# Fitting a minibinder to an S24 family peptidase

How do you cover a surface that mixes oily side chains with charged ones? Burying hydrophobic groups is usually favorable, but polar groups stripped of water need new partners. A site on an S24 family peptidase from Neisseriaceae poses this problem for a 66-residue minibinder.

Target sequence: MQDVPYMMQPMVAGYDDWAAEQNPQKIVPVRYHVNVFGSAGSGYELFEDAATEAMWFRASFFEYLETSPQKCFCTRVKGDSMHPTLIDRGTVLWQMANRYTAEGIYLFRQVNELRIKRLQMVNSHTIRIISDNADKGIYPTTLLNLSELQEHEFEIYGRYLWNCGIAR

Starting binder: PELIAELKIEGLTEEEADKKIDEIEEDFYDLLDEEGKDPFNYLLYIKVFKNFKTGKYTLRAYIYRV

The two are predicted to dock like this:
């Protein structure tokens, strides 16, 4: 064994050796709100009810996204209404948001229901609520008139940045 | 997560609301730094509501310990 020239030995990097060389200071946690879709109630419910866990990302990812991990959070995707853009039981990375800024996918409360949908402003007081699932018999596009809302009837929490899915 | 502070401000123009949001965010991080607290243990959430009859904005700021 010791008589084998170095260049003749296997050049194998195992996972354990590679993992030991990684710098843990190059990752950052993002809050993961794990049970948000089981709750009903006030406009505070998203941030009050569930224990938060961490989802860890490369720190450089947030330079690429041009935001910071403390301005972001994660939730699960529940259901198929945003398929294939978002996958049931997948994870979404949200940037915290408190109002509509541009067409995109949002996490919001409508009355007592937490929803993930594409929002599109069609005029100064009307938002189109779009499910990305092509089955419009099950997932129709609807309209929301902002001028008729009371406070807390429609509340935006986040705007979509990134997601991942789990194959099943 | 525990709600530890709440603030409500009403009657703002859009410009005033934008400025106030920035002020609240700056004050939040300044306070954490002054108290030596890790920002990852705290969450600031600001709700924004526009009353379309008046054109005025209401802000509600919540601070949670997470």
């Amino acid at each position: 064994m010791q008589d084998v020239p170095y260049m003749m030995q296997p050049m194998v990097a195992g996972y354990d050796d590679w993992a030991a060389e990684q710098n843990p200071q190059k990752i950052v946690p993002v809050r993961y709100h794990v049970n948000v879709f089981g709750s009903a109630g006030s406009g505070y419910e998203l941030f009050e009810d569930a224990a938060t866990e961490a989802m860890w990302f490369r720190a450089s990812f947030f330079e690429y996204l041009e935001t910071s991990p403390q301005k972001c959070f994660c939730t699960r995707v529940k259901g198929d209404s945003m398929h294939p853009t978002l996958i049931d039981r997948g994870t979404v990375l949200w940037q915290m948001a408190n109002r509509y800024t541009a067409e995109g996918i949002y996490l919001f409360r409508q009355v007592n229901e937490l929803r993930i949908k594409r929002l599109q402003m069609v005029n100064s007081h009307t938002i189109r609520i779009i499910s990305d699932n092509a089955d419009k018999g099950i997932y129709p596009t609807t309209l929301l008139n902002l001028s008729e809302l009371q406070e807390h009837e429609f509340e935006i929490y986040g705007r979509y940045l990134w997601n991942c899915g789990i194959a099943r | 997560p525990e709600l530890i502070a709440e603030l409500k401000i009403e009657g703002l123009t859009e410009e005033e609301a934008d400025k106030k949001i920035d002020e609240i965010e700056e004050d939040f991080y300044d306070l954490l730094d002054e108290e030596g607290k890790d920002p990852f243990n705290y969450l600031l959430y600001i709700k924004v509501f526009k009353n379309f009859k008046t054109g005025k904005y209401t802000l509600r700021a919540y601070i949670y310990r997470v």

All structures and effects on binding here are computed from a structure prediction model, not measured.

At the start, the binder's second strand lies against target Phe47, Met96 and Tyr157, with target Arg31, Arg99, Glu151 and Glu155 supplying charges around the interface. Each mutant is built on, and compared with, the template, meaning the best design so far. All mutations are in the binder.

## The second strand and the loop before it

Q: Binder Tyr45 rests against target Phe47 and Tyr157 and hydrogen-bonds to the backbone of target Ile156. Is p.Tyr45Gln likely to make the binder stickier?

A: Yes, it is predicted to be much stickier, and it becomes the template. Gln45 keeps only the contact with target Phe47. Lost contacts do not explain a gain, but a slimmer, flexible amide may fit this spot more easily than a large ring.

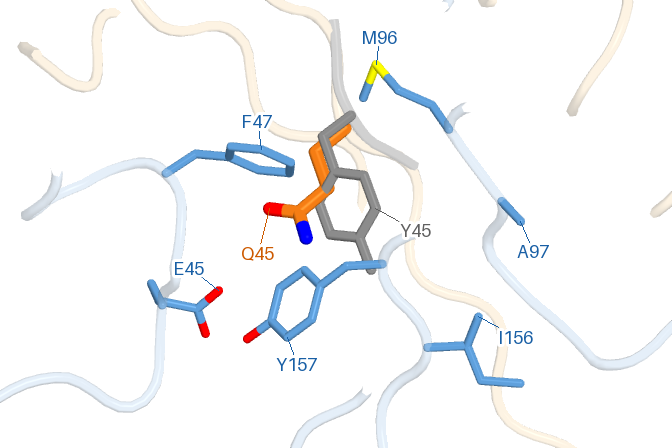
Binder p.Tyr45Gln near target Phe47, Ile156 and Tyr157, with the old side chain in gray, the new one in orange and target residues in blue. In every panel, a dashed line is a polar contact in that particular model; the discussion ignores those that don't recur across predictions.

Q: On the binder's helix, Ile21 grazes target Arg99 and Tyr29 leans on target Gln70, while loop residue Phe40 covers target Pro29, Val30 and Arg31. Is p.Ile21Val/p.Tyr29Phe/p.Phe40Asn predicted to improve on the template?

A: No, it is a step backward. Val21 stays marginal, Phe29 lets go, and Asn40 retains only a backbone hydrogen bond to target Arg31. Lost aromatic packing is a plausible cause, though no single mutation can be blamed.

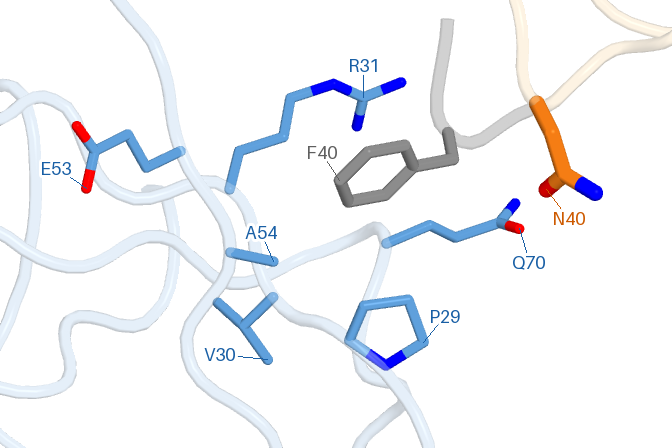
Binder p.Phe40Asn beside target Pro29, Val30 and Arg31.

Q: Binder Asn41 brushes target Arg31, Gln45 meets target Phe47, and Phe49 lies on target Gln150 and Glu151. Does p.Asn41Asp/p.Gln45Arg/p.Phe49His weaken or strengthen the association?

A: It greatly weakens the predicted association. Arg45 forms a salt bridge with target Glu155 and hydrogen bonds to the target backbone, Asp41 stays peripheral, and His49 loses target Gln150. The new polar bonds may not repay the cost of burying a bulky charge, or the other mutations may do the damage.

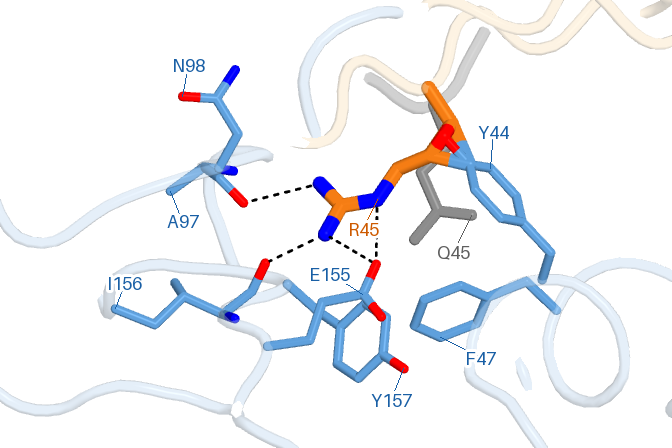
Binder p.Gln45Arg among target Ala97, Glu155, Ile156 and Tyr157.

Q: Binder Leu3 and Ile21 just reach target Glu48 and Arg99, respectively, and Phe40 spans target Pro29 to Arg31. Is p.Leu3Gln/p.Ile21Arg/p.Phe40Val likely to make the binder stickier?

A: No, it is predicted to be far less sticky. The mutant cannot be placed reliably on the target, so its contacts are unknown. Losing the ring, putting a positive charge near target Arg99 or disturbing the binder's fold could each contribute.

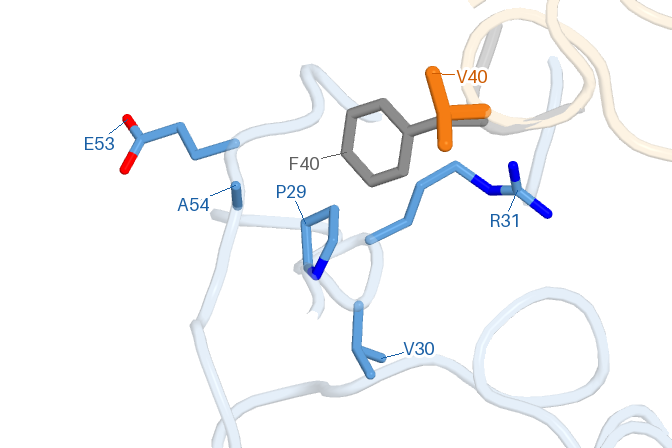
Binder p.Phe40Val, laid onto the template's pose, near target Pro29, Val30 and Arg31.

## The outer loops and the sheet

Q: Binder Lys53 sits in a loop with no lasting hold on the target. Is p.Lys53Glu predicted to be an improvement?

A: No, it is roughly equal, and the template stays. Glu53 finds no partner either, which probably explains why reversing the charge matters so little.

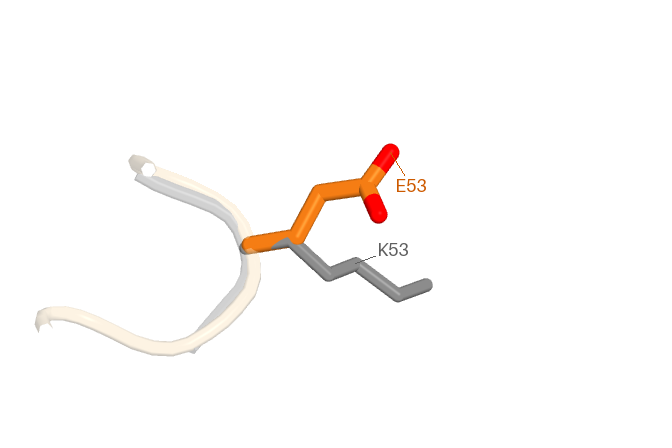
Binder p.Lys53Glu, with no target residue close enough to draw.

Q: Binder Leu43 nestles against target Arg31, Phe47 and Met96. On the third strand, Arg60 pairs with target Glu151 and touches target His152, while Tyr62 has no regular partner. Does p.Leu43Ile/p.Arg60Thr/p.Tyr62Val weaken or strengthen the association?

A: It is predicted to do neither and is set aside. Ile43 loses target Met96, Thr60 gives up the salt bridge, and Val62 stays clear. Binder Lys8 now pairs with target Glu151, perhaps offsetting part of the loss.

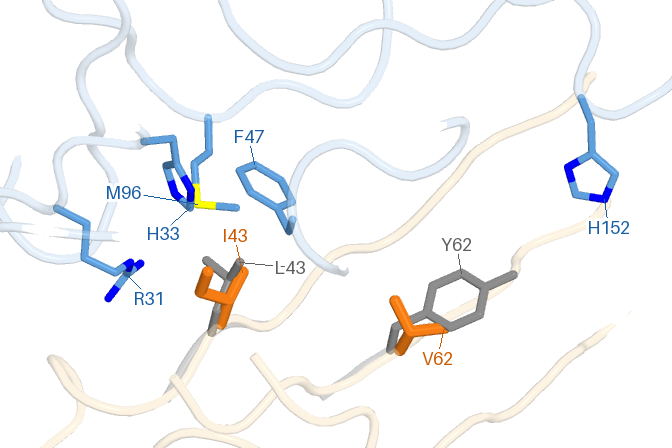
Binder p.Leu43Ile/p.Tyr62Val with target Arg31, Phe47, Met96 and His152.

Q: Binder Pro1 rests on target Phe47, Glu48 and Ala50, Asn41 skims target Arg31, and Leu43 contacts target Arg31, Phe47 and Met96. Is p.Pro1Gly/p.Asn41His/p.Leu43Val likely to make the binder stickier?

A: Yes, it is predicted to be stickier, and all three mutations enter the template. Gly1 makes backbone-to-backbone hydrogen bonds with target Phe47, Glu48 and Asp49. Val43 keeps leucine's partners, and His41 has no stable contact. Glycine's flexibility may let the chain end settle against the target, though its effect is not isolated.

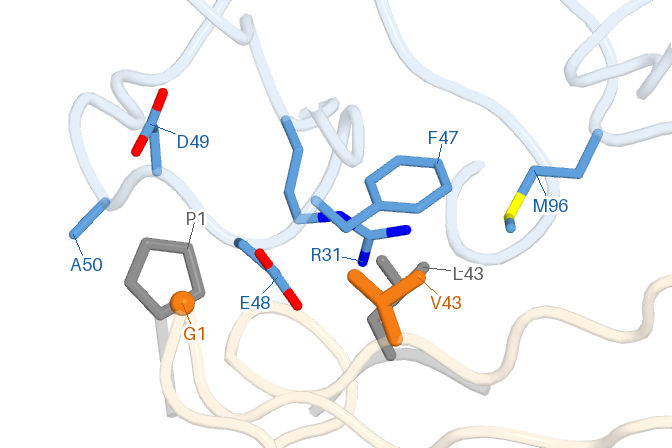
Binder p.Pro1Gly/p.Leu43Val with target Arg31, Phe47, Glu48, Asp49 and Met96.

Q: Binder Arg60 still forms a salt bridge with target Glu151 and leans on target His152. Is p.Arg60Ile predicted to improve on the template?

A: No, it is a step backward. Ile60 hardly reaches either residue, suggesting that arginine's length and charge help here. Binder Lys8 again picks up target Glu151, so these contacts do not explain why the Thr60 mutant fares better. Its template and companion mutations also differ.

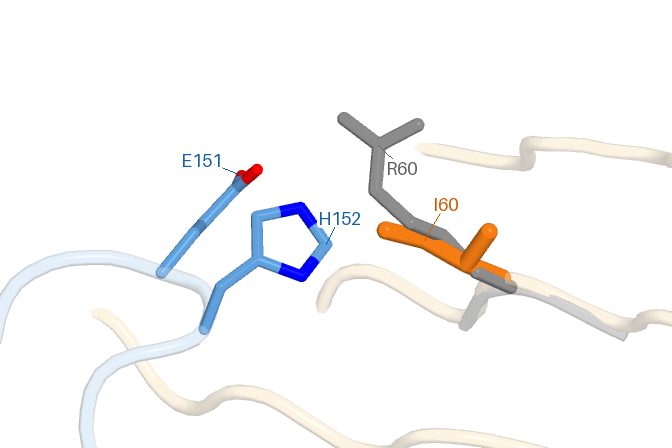
Binder p.Arg60Ile opposite target Glu151 and His152.

## The helix and the aromatic contacts

Q: Binder Ile21 lightly touches target Asn98 and Arg99, Thr54 has no settled contact, and Tyr64 lies on target Phe47 and Glu48. Does p.Ile21Gln/p.Thr54Glu/p.Tyr64Trp weaken or strengthen the association?

A: Neither, by the prediction, so the template stands. Gln21 hydrogen-bonds to target Asn98 and Arg99, Trp64 extends to target Glu45, and Glu54 remains free. Binder Tyr29, Gln45 and Val48 each lose some packing, which may cancel the gains.

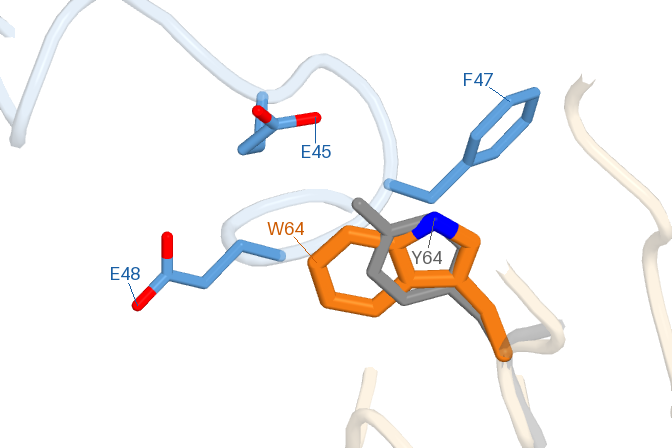
Binder p.Tyr64Trp beside target Glu45, Phe47 and Glu48.

Q: Binder Phe40 covers target Pro29, Val30, Arg31 and Ala54. Binder Phe52 sits against target His125, Leu146 and Ser147, and Tyr62 grazes target His152. Is p.Phe40Tyr/p.Phe52Asn/p.Tyr62Ser likely to make the binder stickier?

A: No, predicted binding is much weaker. Tyr40 loses target Ala54, and Ser62 is out of contact. Asn52 trades packing against target His125 and Leu146 for a hydrogen bond to the latter's backbone. That bond may be a poor substitute for a ring's broad surface, although the three effects cannot be separated.

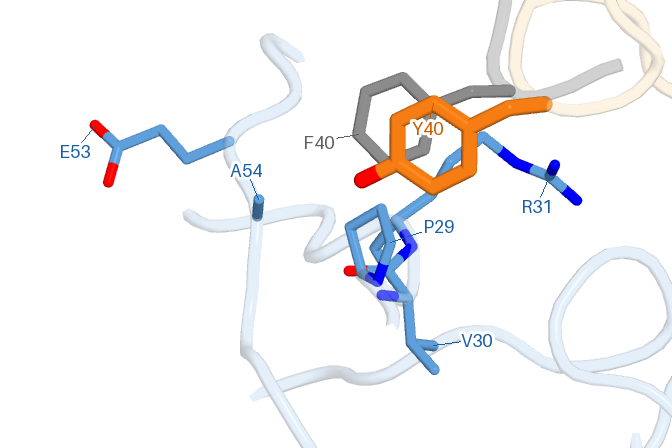
Binder p.Phe40Tyr near target Pro29, Val30, Arg31 and Ala54.

Q: Binder Leu31 has no steady target partner, Val43 meets target Arg31, Phe47 and Met96, and Gln45 now touches target Phe47 and Tyr157. Is p.Leu31Arg/p.Val43Leu/p.Gln45His predicted to be an improvement?

A: No, it falls behind. The new arginine finds no partner, and Leu43 misses target Met96. His45 hydrogen-bonds to target Glu155, while binder Lys47 loses its salt bridges to target Glu45 and Glu155. Histidine may be displacing a more useful interaction.

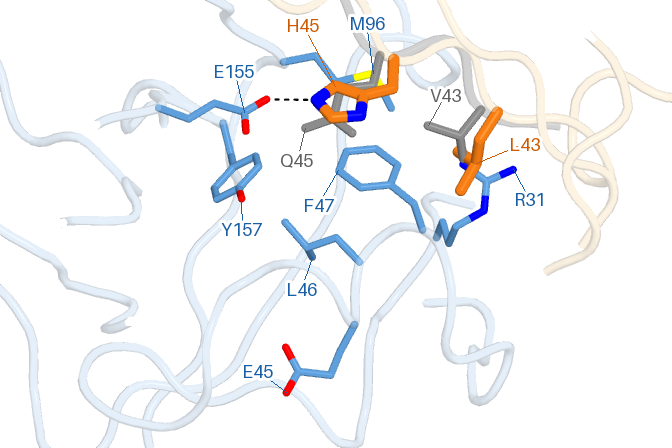
Binder p.Val43Leu/p.Gln45His among target Phe47, Met96, Glu155 and Tyr157.

Q: Binder Asp18 forms a salt bridge with target Arg99, Phe40 occupies the patch around target Val30, and Tyr42 brushes target Arg31. Does p.Asp18Pro/p.Phe40Tyr/p.Tyr42Val weaken or strengthen the association?

A: It weakens the modelled association. Pro18 loses the salt bridge, Tyr40 shifts to target Pro29, Pro69 and Gln70, and Val42 stays marginal. The lost charge pair, the shifted ring and proline's tendency to disrupt helices are all plausible causes.

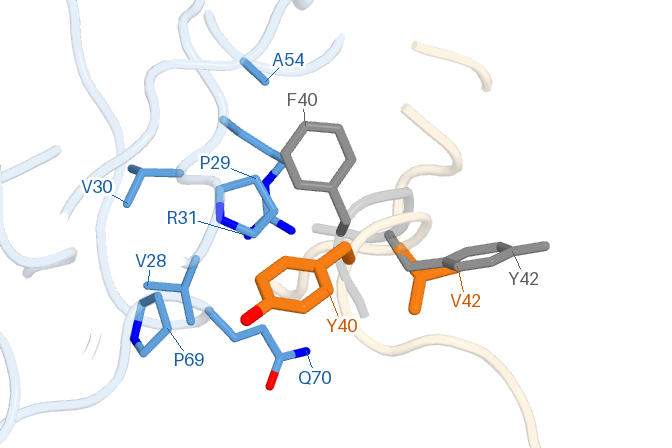
Binder p.Phe40Tyr/p.Tyr42Val with target Pro29, Arg31, Pro69 and Gln70.

Q: Binder Ile21 makes only glancing contact with target Asn98 and Arg99. Is p.Ile21Gln alone likely to make the binder stickier?

A: No, predicted binding is about unchanged, and the mutation is not kept. Gln21 again hydrogen-bonds to both, but binder Val43 and Val48 slip off target Met96 and Asn98, respectively. The new bonds may also offer little over bonds to water.

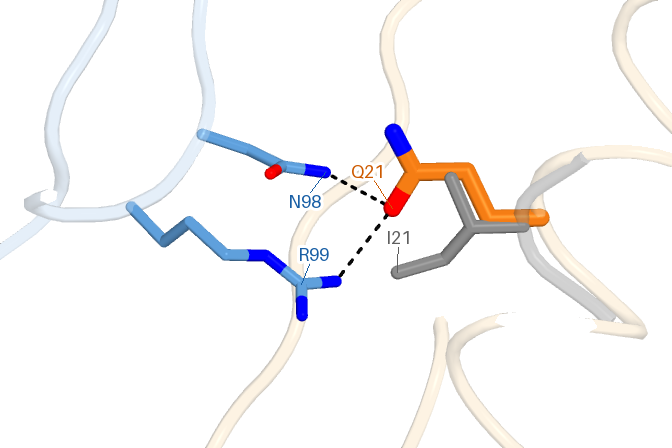
Binder p.Ile21Gln next to target Asn98 and Arg99.

## The rim of the interface

Q: Binder Ala17 and Ile63 make no consistent target contact, while Tyr64 rests on target Phe47 and Glu48. Is p.Ala17Leu/p.Ile63Val/p.Tyr64Trp predicted to improve on the template?

A: Yes, it is an improvement and becomes the template. Trp64 adds target Glu45, Leu17 just reaches target Arg99, and Val63 stays out of contact. Binder Pro39 and Ile46 gain packing against target Gln70 and Asn98, respectively. Since Trp64 also appears in a neutral mutant, the gain may depend on how the combination seats the binder.

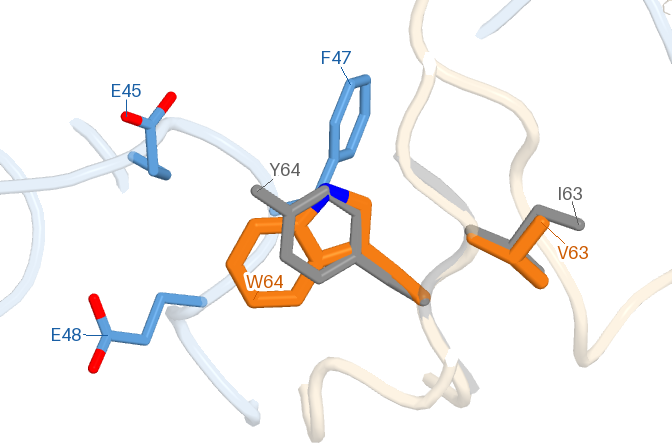
Binder p.Ile63Val/p.Tyr64Trp with target Glu45, Phe47 and Glu48.

Q: Binder Glu14 skims target Arg99, Ile21 skims target Asn98 and Arg99, and Phe40 covers target Pro29, Val30, Arg31 and Ala54. Does p.Glu14Tyr/p.Ile21Phe/p.Phe40Leu weaken or strengthen the association?

A: It sharply weakens the computed association. Tyr14 settles against target Arg99, but Phe21 disengages and Leu40 keeps only the backbone hydrogen bond to target Arg31. Hydrophobicity alone may not replace a flat ring here, though the helix mutations could share the blame.

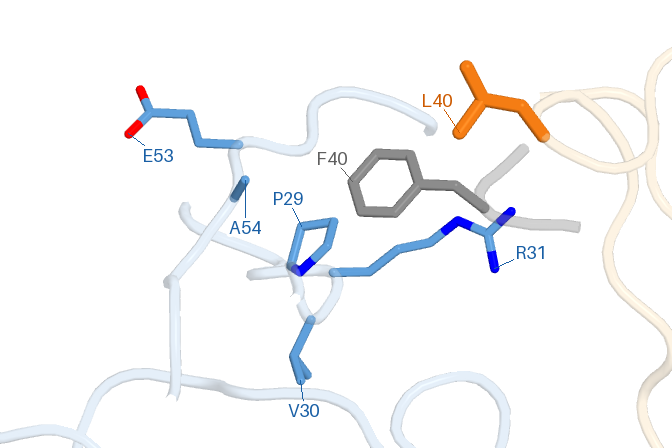
Binder p.Phe40Leu beside target Pro29, Val30, Arg31 and Ala54.

Q: Binder Phe49 lies across target Leu149, Gln150 and Glu151. Is p.Phe49Lys likely to make the binder stickier?

A: No, it is predicted to be less sticky. Lys49 hydrogen-bonds to the backbone of target Leu149 and touches target Glu151 without forming a salt bridge. Binder Lys47 also loses its bridge to target Glu155. Despite its acidity, this loop seems better served by a ring than by a positive charge at position 49.

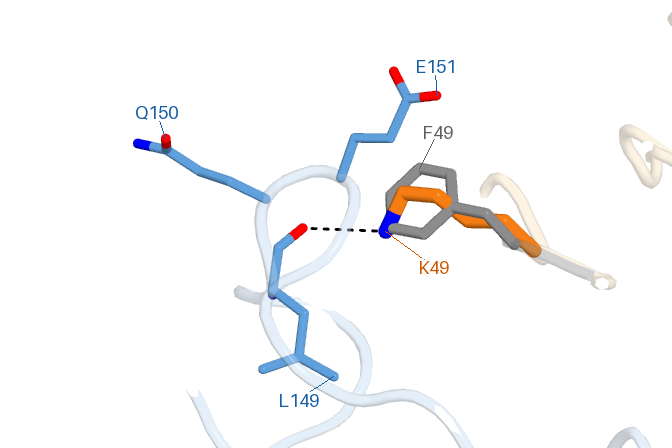
Binder p.Phe49Lys against target Leu149, Gln150 and Glu151.

## The whole interface

The best design carries p.Pro1Gly/p.Ala17Leu/p.Asn41His/p.Leu43Val/p.Tyr45Gln/p.Ile63Val/p.Tyr64Trp. Its interface is modelled with confidence, and it is predicted to bind far better than the starting design.

Final binder: GELIAELKIEGLTEEELDKKIDEIEEDFYDLLDEEGKDPFHYVLQIKVFKNFKTGKYTLRAYVWRV

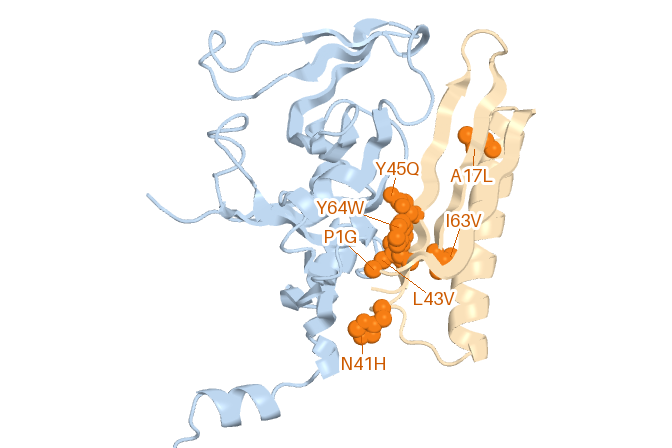
The final complex, with the target in pale blue, the binder in pale orange and side chains that differ from the start as orange spheres.

At the center, the predictions favor modestly sized binder side chains against target Phe47: an aliphatic residue such as valine at 43 and glutamine at 45, the only gain traced to a single mutation. Around them they favor rings, with binder Phe40 on target Pro29 to Arg31, Phe49 on target Leu149 to Glu151, Phe52 by target His125 and Leu146, and tryptophan or tyrosine at 64 on target Phe47 and Glu48. Every mutant lacking Phe40 fares worse, although each has other changes too.

The favored design also pairs binder Asp18 with target Arg99, Lys47 with target Glu45 and Glu155, and Arg60 with target Glu151, while Gly1 bonds to the target backbone. The predictions argue against rings or arginine at binder position 45, against replacing those phenylalanines, and against adding hydrogen bonds at the expense of existing packing or salt bridges.